Biochemist: The target is a DUF4254 domain-containing protein from Chloroflexota: MAKTPEVVILIDKTTSRYQAEIAEIDKQLQGMADLALQDWLLLEACKDYDTIELDDNIVGKARRKQWKALRDKKRNLEKMLVALQDLRQVAAAPEGEKLRKKFEQELEKYQ

The starting binder is a nanobody, numbered sequentially rather than by an antibody scheme: EVQLVESGGGLVQAGGSLRLSCVASGIDVDTHSLAWYRQPPGNERDWVATIAAPLLMYADSVKGRFTVSRDNAKNTLYLQMNSLEPEDTATYYCWDMRSNIWGQGTLVTVSS

The two are predicted to dock like this:
């Protein structure tokens, strides 16, 4: 019977790990979006532009940096998932033998 | 319809350089995993290099001499071949892994 090549097992394991990481990032982004809505409502209620402008810049800047970092990490994980999917298709192909061996070596670095 | 067209092959002396192009249509080279293969005369296709971002992999026989790059504005994959040897003589093919589409190939001949 056909057996699953070692590289396919490694790809599926890495894919599952990255999918779990993306799900965790999505939870964090949703939590930050809920906090941002609360902050906006609070700012509207206060309407103190001198104080709000300084404190909002400091708080908003840090929150924006965290948001960007999480979003960028998610985008990078999504690109790797696409690459893993493409490479999975060649794992069993006759033309892919040398590529499969090199890819197995590279994937071990990401375990 | 996915189509890949290689160009840039030709006759070059050993030690020389060539840059091959693979112009894609029907896919974006930025979002697909692409590979270069070569078929020496009378032999089977042999893997040369793969770009599956962020991964960039080369066969041992070409590592350090060949470089893969992309130009997203032109939707083109490149293979820069330096320090060419007669053993690099082959028809070079571009391959889109996702669609399993091959180009028609471009012949590279490296003379002694």
């Amino acid at each position: 019977m056909a057996k699953t090549p070692e590289v396919v097992i490694l790809i599926d394991k890495t894919t599952s790990r990255y999918q779990a990481e993306i799900a965790e990032i999505d939870k964090q982004l949703q939590g930050m979006a809920d906090l941002a809505l609360q902050d906006w409502l609070l700012l509207e209620a206060c309407k103190d532009y001198d104080t709000i402008e300084l404190d909002d810049n400091i708080v908003g800047k840090a929150r924006r940096k965290q948001w960007k970092a999480l979003r960028d990490k998610k985008r990078n994980l999504e690109k790797m998932l696409v690459a893993l999917q493409d490479l999975r298709q060649v794992a069993a192909a006759p033309e892919g033998e040398k590529l499969r061996k090199k890819f197995e070596q590279e994937l071990e670095k990401y375990q | 319809e996915v189509q890949l067209v290689e160009s840039g092959g030709g006759l070059v002396q050993a030690g020389g350089s060539l840059r091959l192009s693979c112009v894609a249509s029907g896919i974006d080279v930025d979002t697909h995993s692409l590979a270069w293969y070569r078929q020496p005369p009378g032999n089977e296709r042999d893997w040369v290099a793969t770009i599956a971002a962020p991964l960039l992999m080369y066969a041992d026989s070409v590592k350090g001499r060949f470089t893969v790059s992309r130009d997203n504005a032109k939707n083109t994959l490149y293979l820069q071949m330096n320090s060419l040897e007669p053993e690099d003589t082959a028809t070079y093919y571009c391959w889109d892994m996702r669609s399993n589409i091959w180009g028609q190939g471009t012949l590279v001949t490296v003379s002694s």

Where do they meet?

Structural biologist: On target helices, where Met80, Ala83, Leu87, Val90 and Phe103 form a hydrophobic patch bordered by Asp86, Lys102 and Glu106. The binder's CDR2 lies across it, while CDR1 and CDR3 reach target Asp86. All structures and binding outcomes here are computed, not measured.

Biochemist: What would you anticipate from A52F with W95F?

Structural biologist: A predicted decline. Binder Ala52 sits against target Ala83 and Leu87, and binder Trp95 against target Val90. The mutant has no reliable placement. Phenylalanine may crowd position 52, but either edit could be responsible.

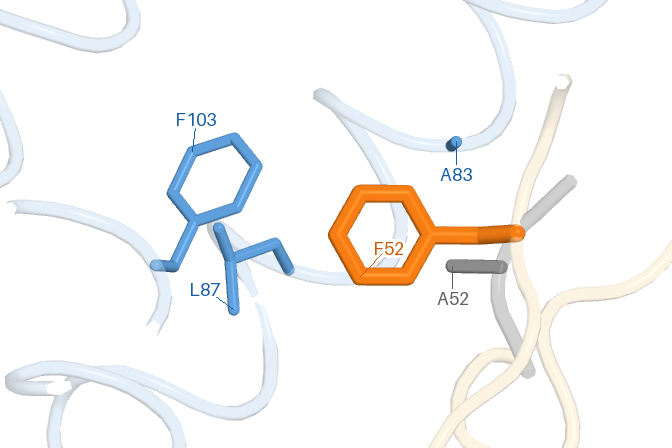
A52F near target Ala83, Leu87 and Phe103, with the old side chain gray, the new orange and target residues blue. These views use one predicted model apiece and draw its polar contacts as dashes; a bond that most other predictions lack is treated as absent in the text.

Biochemist: Is binding gained or reduced with P54E?

Structural biologist: Gained, in the prediction, making this the baseline. In CDR2, Pro54 rested on target Met80; glutamate only grazes Met80 and Asn76. However, binder Asp30 gains a salt bridge to target Lys79, and binder Ala53 meets target Lys79 and Met80. Removing proline may let the loop settle.

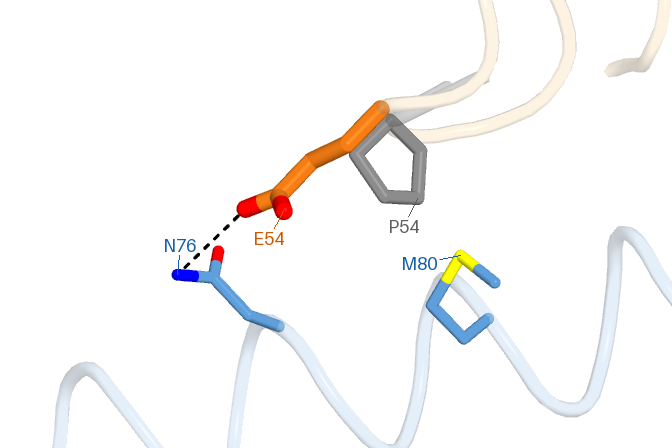
P54E beside target Asn76 and Met80.

Biochemist: Does A52G with R98I improve on that baseline?

Structural biologist: No, it's a large predicted step backward, with no dependable pose. Isoleucine cannot keep the salt bridge from CDR3's Arg98 to target Asp86, and glycine may loosen CDR2.

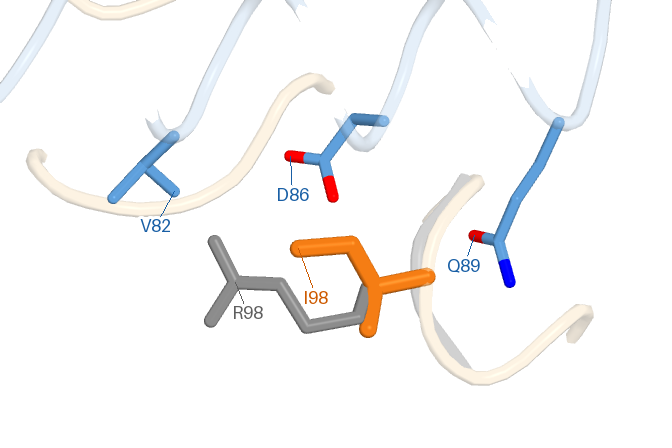
R98I overlaid on the earlier pose, near target Val82, Asp86 and Gln89.

Biochemist: What do you expect from L55F?

Structural biologist: A predicted improvement, which is carried forward. Binder Leu55 touched target Met80, Phe103 and Tyr110. Phenylalanine keeps those and adds Ala83, Leu84, Leu87, Glu106 and Leu107. Its broad ring seems to fill the space between the helices, although binder Ser33 loses a backbone hydrogen bond to target Asp86.

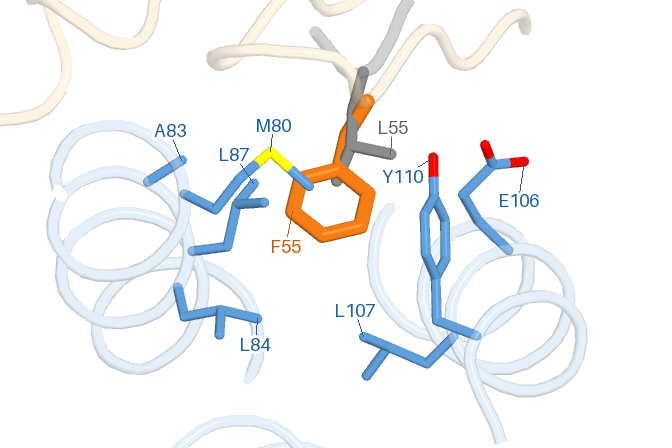
L55F among target Met80, Leu84, Leu107 and Tyr110.

Biochemist: Does A53T with M57T gain or lose binding?

Structural biologist: It's predicted to lose heavily, and placement is uncertain. Binder Met57 spanned target Leu87, Leu99, Lys102, Phe103 and Glu106. Threonine may be too short there, or too branched at 53 beside target Lys79 and Met80.

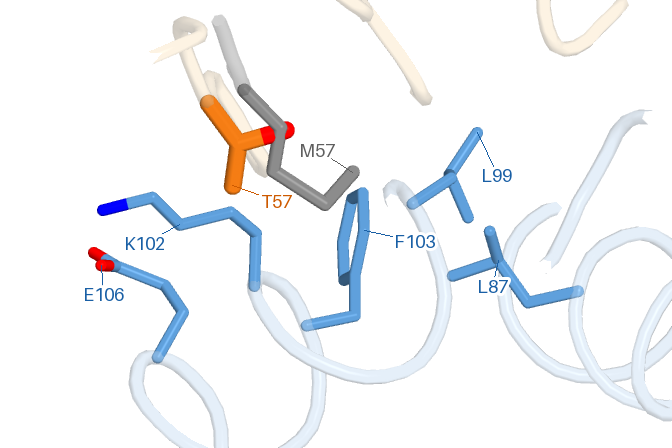
M57T near target Leu87, Lys102 and Phe103.

Biochemist: Is S33Y an improvement?

Structural biologist: No, it's computed to be far worse, without a convincing pose. In CDR1, Ser33 hydrogen-bonds to target Asp86, and a bulky ring may not fit these particular surroundings.

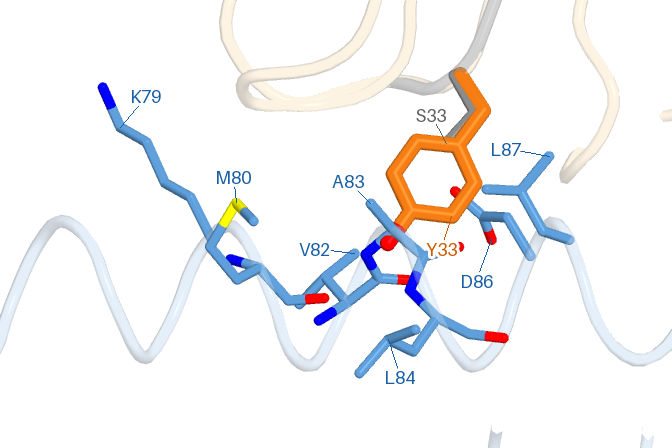
S33Y overlaid on the earlier pose, near target Asp86 and Leu87.

Biochemist: What would S33I with F55Y do?

Structural biologist: Cause a steep predicted decline. Isoleucine lacks serine's hydroxyl for target Asp86, while tyrosine brings one toward target Leu84 and Leu107. The complex is unresolved, and neither edit can be singled out.

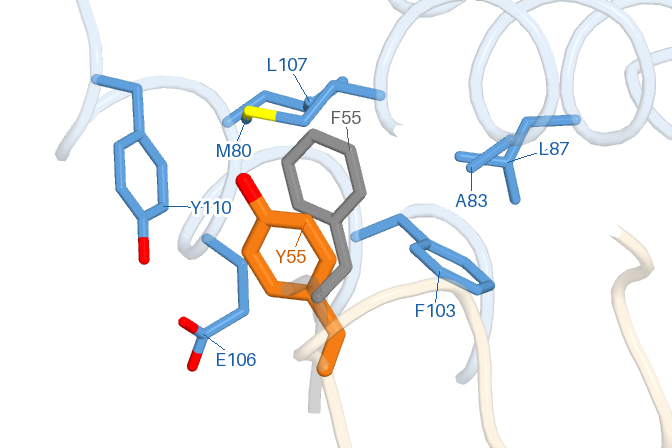
F55Y near target Met80, Leu107 and Tyr110.

Biochemist: Is binding gained or reduced with S33Y plus M57L?

Structural biologist: Gained, by prediction, and both join the baseline. Binder Tyr33 extends beyond target Asp86 to Leu87, Val90 and Phe103. Binder Leu57 keeps target Lys102, Phe103 and Glu106 but leaves Leu87 and Leu99. Since S33Y alone fared badly, the shorter leucine may make room for the ring. Backbone hydrogen bonds also link binder Glu54 and Leu56 to target Tyr110 and Glu106, respectively, while binder Asp46 loses its salt bridge to target Lys98.

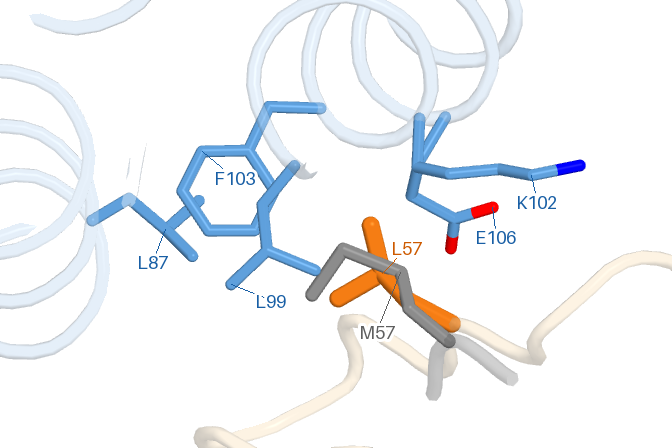
M57L beside target Lys102, Phe103 and Glu106.

Biochemist: Does T31D with Y33I beat the baseline?

Structural biologist: No, predicted binding drops sharply, leaving no clear pose. Binder Thr31 touches target Lys79, which might welcome aspartate, but isoleucine probably cannot cover tyrosine's span from target Asp86 to Phe103.

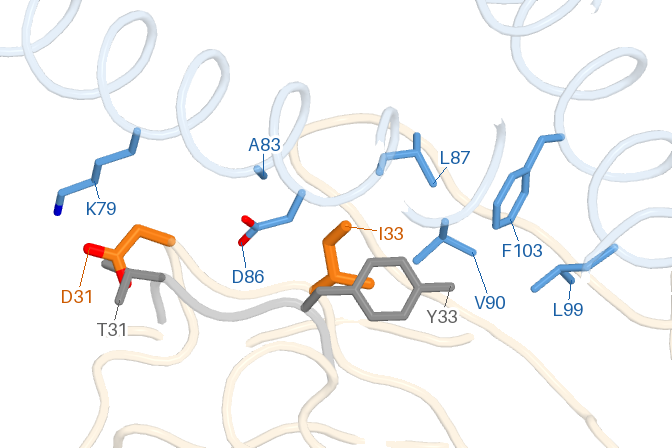
Y33I and T31D near target Lys79, Asp86 and Val90.

Biochemist: What do you anticipate for F55M?

Structural biologist: A large computed decline, with no trustworthy placement. Methionine is hydrophobic but flexible, and probably replaces the flat ring poorly among target Met80, Leu84 and Tyr110.

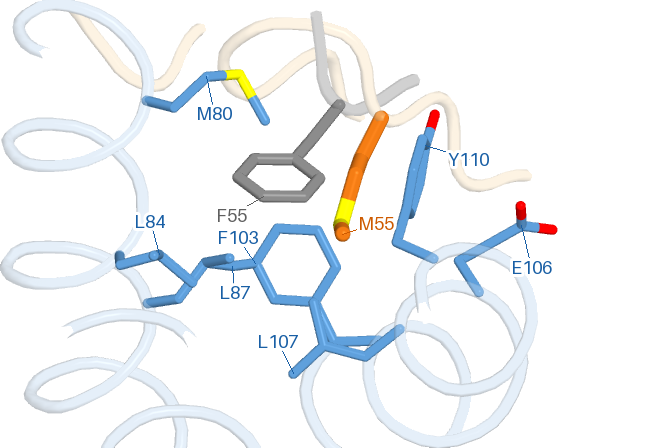
F55M among target Met80, Leu84 and Tyr110.

Biochemist: Does binding rise or fall with A52T and E54K?

Structural biologist: It falls steeply in the model, and the pose is doubtful. Binder Glu54 now hydrogen-bonds to target Asn76; lysine may lose that and be repelled by target Lys79. Threonine may crowd target Ala83.

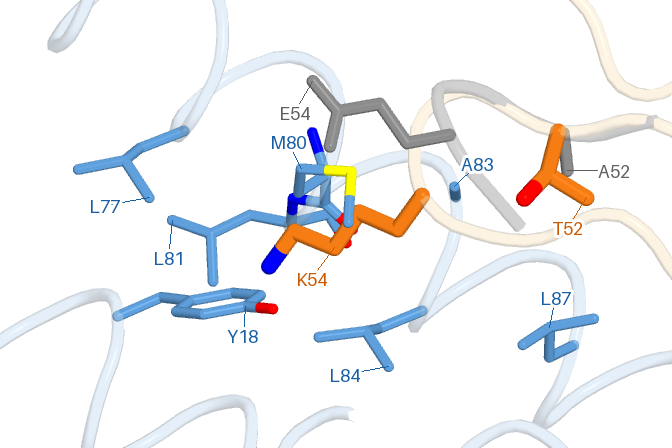
E54K and A52T overlaid on the earlier pose, near target Met80 and Ala83.

Biochemist: Is D30S with T31Q an improvement?

Structural biologist: No, it's a major predicted setback, with no settled arrangement. Both original CDR1 residues touch target Lys79. Serine cannot keep the salt bridge, though glutamine may also contribute.

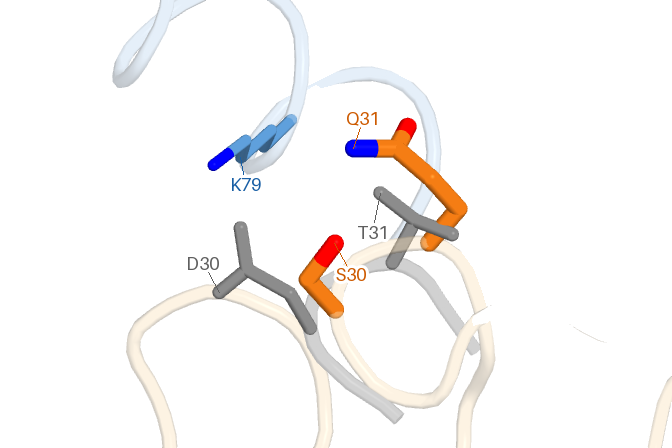
D30S and T31Q overlaid on the earlier pose, beside target Lys79.

Biochemist: How would F55I with L56I fare?

Structural biologist: Far worse, by prediction, and without a reliable pose. Isoleucine removes the ring between the target helices, and branching at binder position 56 might disturb the backbone hydrogen bond to target Glu106.

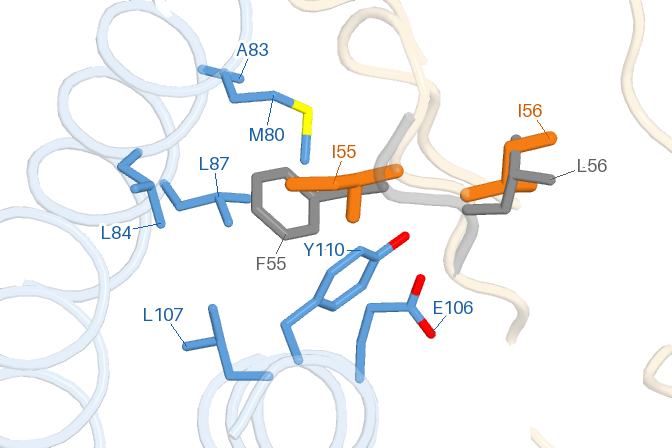
F55I and L56I overlaid on the earlier pose, near target Leu84, Glu106 and Tyr110.

Biochemist: Is binding gained or reduced with L57H?

Structural biologist: Greatly reduced in the model, which cannot place the mutant securely. Binder Leu57 lies against target Lys102, Phe103 and Glu106. Polar histidine probably suits that ring and those carbon stems less well.

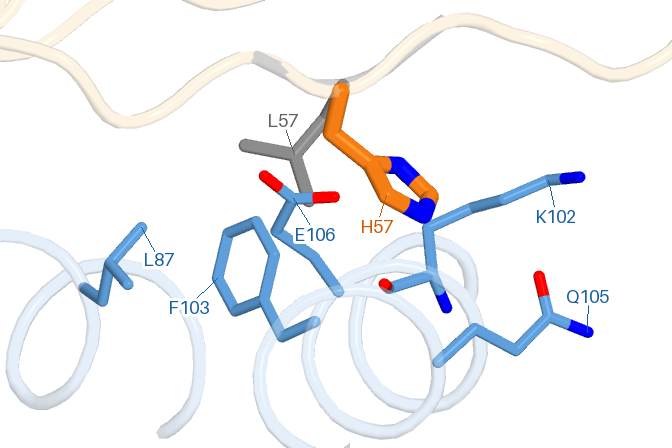
L57H overlaid on the earlier pose, near target Lys102, Phe103 and Glu106.

Biochemist: Does A53Y with E54Q improve on the baseline?

Structural biologist: Yes, it's a predicted improvement, and both are kept. Binder Tyr53 retains alanine's contacts with target Lys79 and Met80, adding packing and a hydrogen bond to Asn76. Binder Gln54 preserves glutamate's contacts, while binder Ala52 leaves target Ala83. That points toward tyrosine, but the edits aren't separated.

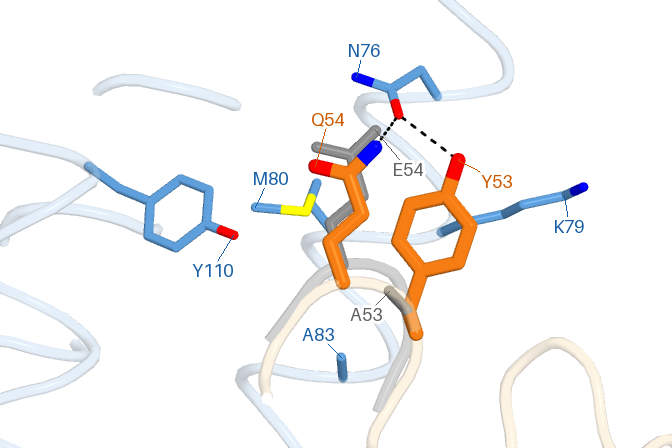
E54Q and A53Y near target Asn76, Lys79, Met80 and Tyr110.

Biochemist: What would you expect of Q54M with L56Y?

Structural biologist: A large predicted decline. The binder shifts, and neither new residue holds a consistent target contact. Their predecessors' hydrogen bonds to target Asn76, Tyr110 and Glu106 may have kept CDR2 aligned.

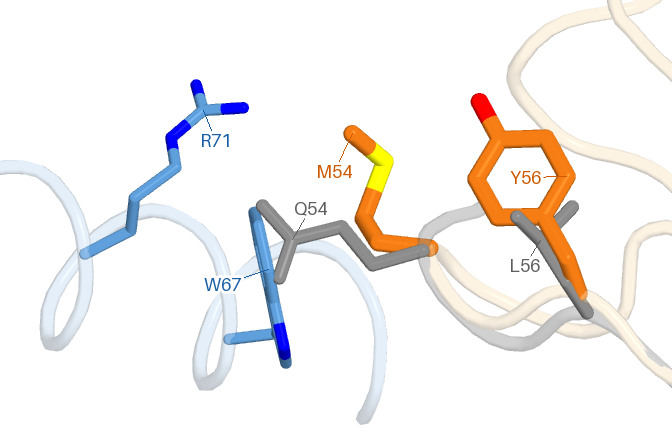
Q54M and L56Y with the old binder overlaid on the new pose, near target Trp67 and Arg71.

Biochemist: Does Y33F with L57Y strengthen or weaken binding?

Structural biologist: It weakens predicted binding greatly, leaving the pose uncertain. Binder position 33 loses its hydroxyl, and a ring at 57 could crowd it, since both positions contact target Phe103.

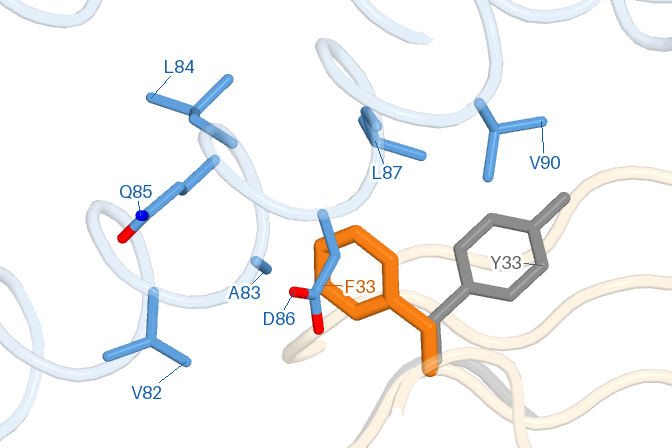
Y33F overlaid on the earlier pose, near target Asp86, Leu87 and Val90.

Biochemist: Is F55Y with L57I an improvement?

Structural biologist: No, it's predicted to be on par, so the baseline stays. Both positions keep their target partners, and binder Ala52 regains target Ala83. Tyrosine is tolerated here, suggesting that its earlier pairing suffered from S33I or the different background.

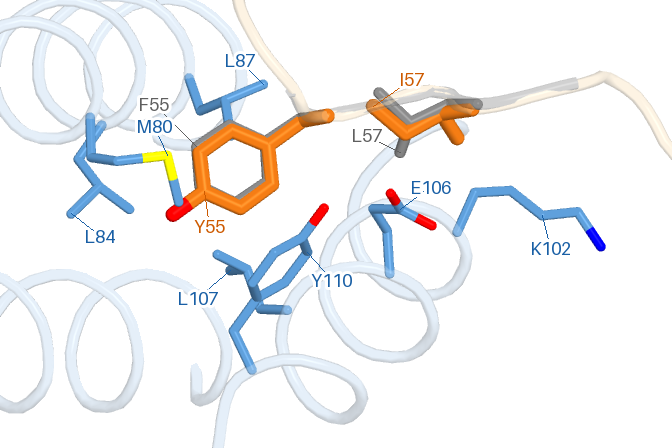
F55Y and L57I near target Leu84, Lys102 and Tyr110.

Biochemist: What do you anticipate from Y33S with F55L?

Structural biologist: A steep computed decline. Binder Ser33 hydrogen-bonds to target Asp86 but gives up Leu87, Val90 and Phe103, and binder Leu55 reaches only target Met80 and Phe103. The salt bridge to target Lys79 and binder Gln54's bond to target Asn76 vanish too. Recovering the bridge to target Lys98 apparently cannot compensate.

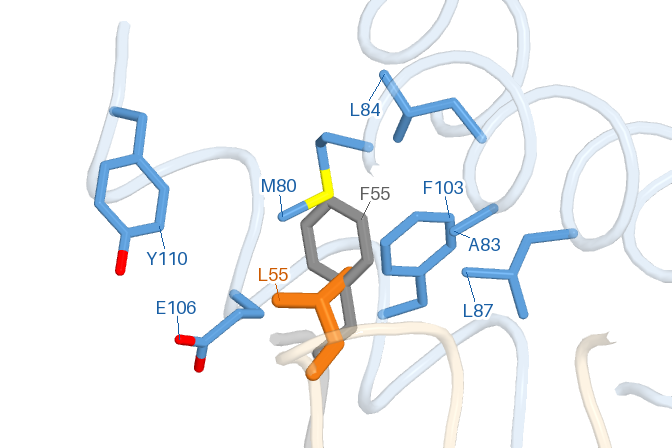
F55L among target Met80, Leu84 and Phe103.

Biochemist: Which design comes out best?

Structural biologist: The one carrying S33Y, A53Y, P54Q, L55F and M57L, predicted to bind far better than the start: EVQLVESGGGLVQAGGSLRLSCVASGIDVDTHYLAWYRQPPGNERDWVATIAYQFLLYADSVKGRFTVSRDNAKNTLYLQMNSLEPEDTATYYCWDMRSNIWGQGTLVTVSS

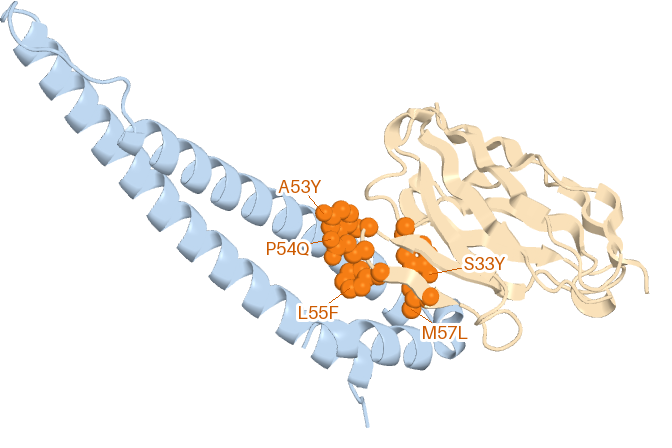
The final complex, target pale blue and binder pale orange, with side chains that differ from the start as orange spheres.

Biochemist: So what does this target want from a binder?

Structural biologist: The predictions favor an aromatic ring at binder position 55, between the target helices, and Tyr33 over target Leu87 and Val90, paired with leucine or possibly isoleucine at 57. Around that core, they favor binder Tyr53 and Gln54 hydrogen-bonding to target Asn76, plus backbone hydrogen bonds to target Glu106 and Tyr110. Binder Asp30, Asp60 and Arg98 complement the charges of target Lys79, Lys102 and Asp86, respectively.

In the binder, they disfavor nonaromatic residues at 55, histidine at 57 and Tyr33 alongside Met57. Replacing Ala52 or removing the charges at 30 and 98 also looks risky, though that evidence comes only from paired edits.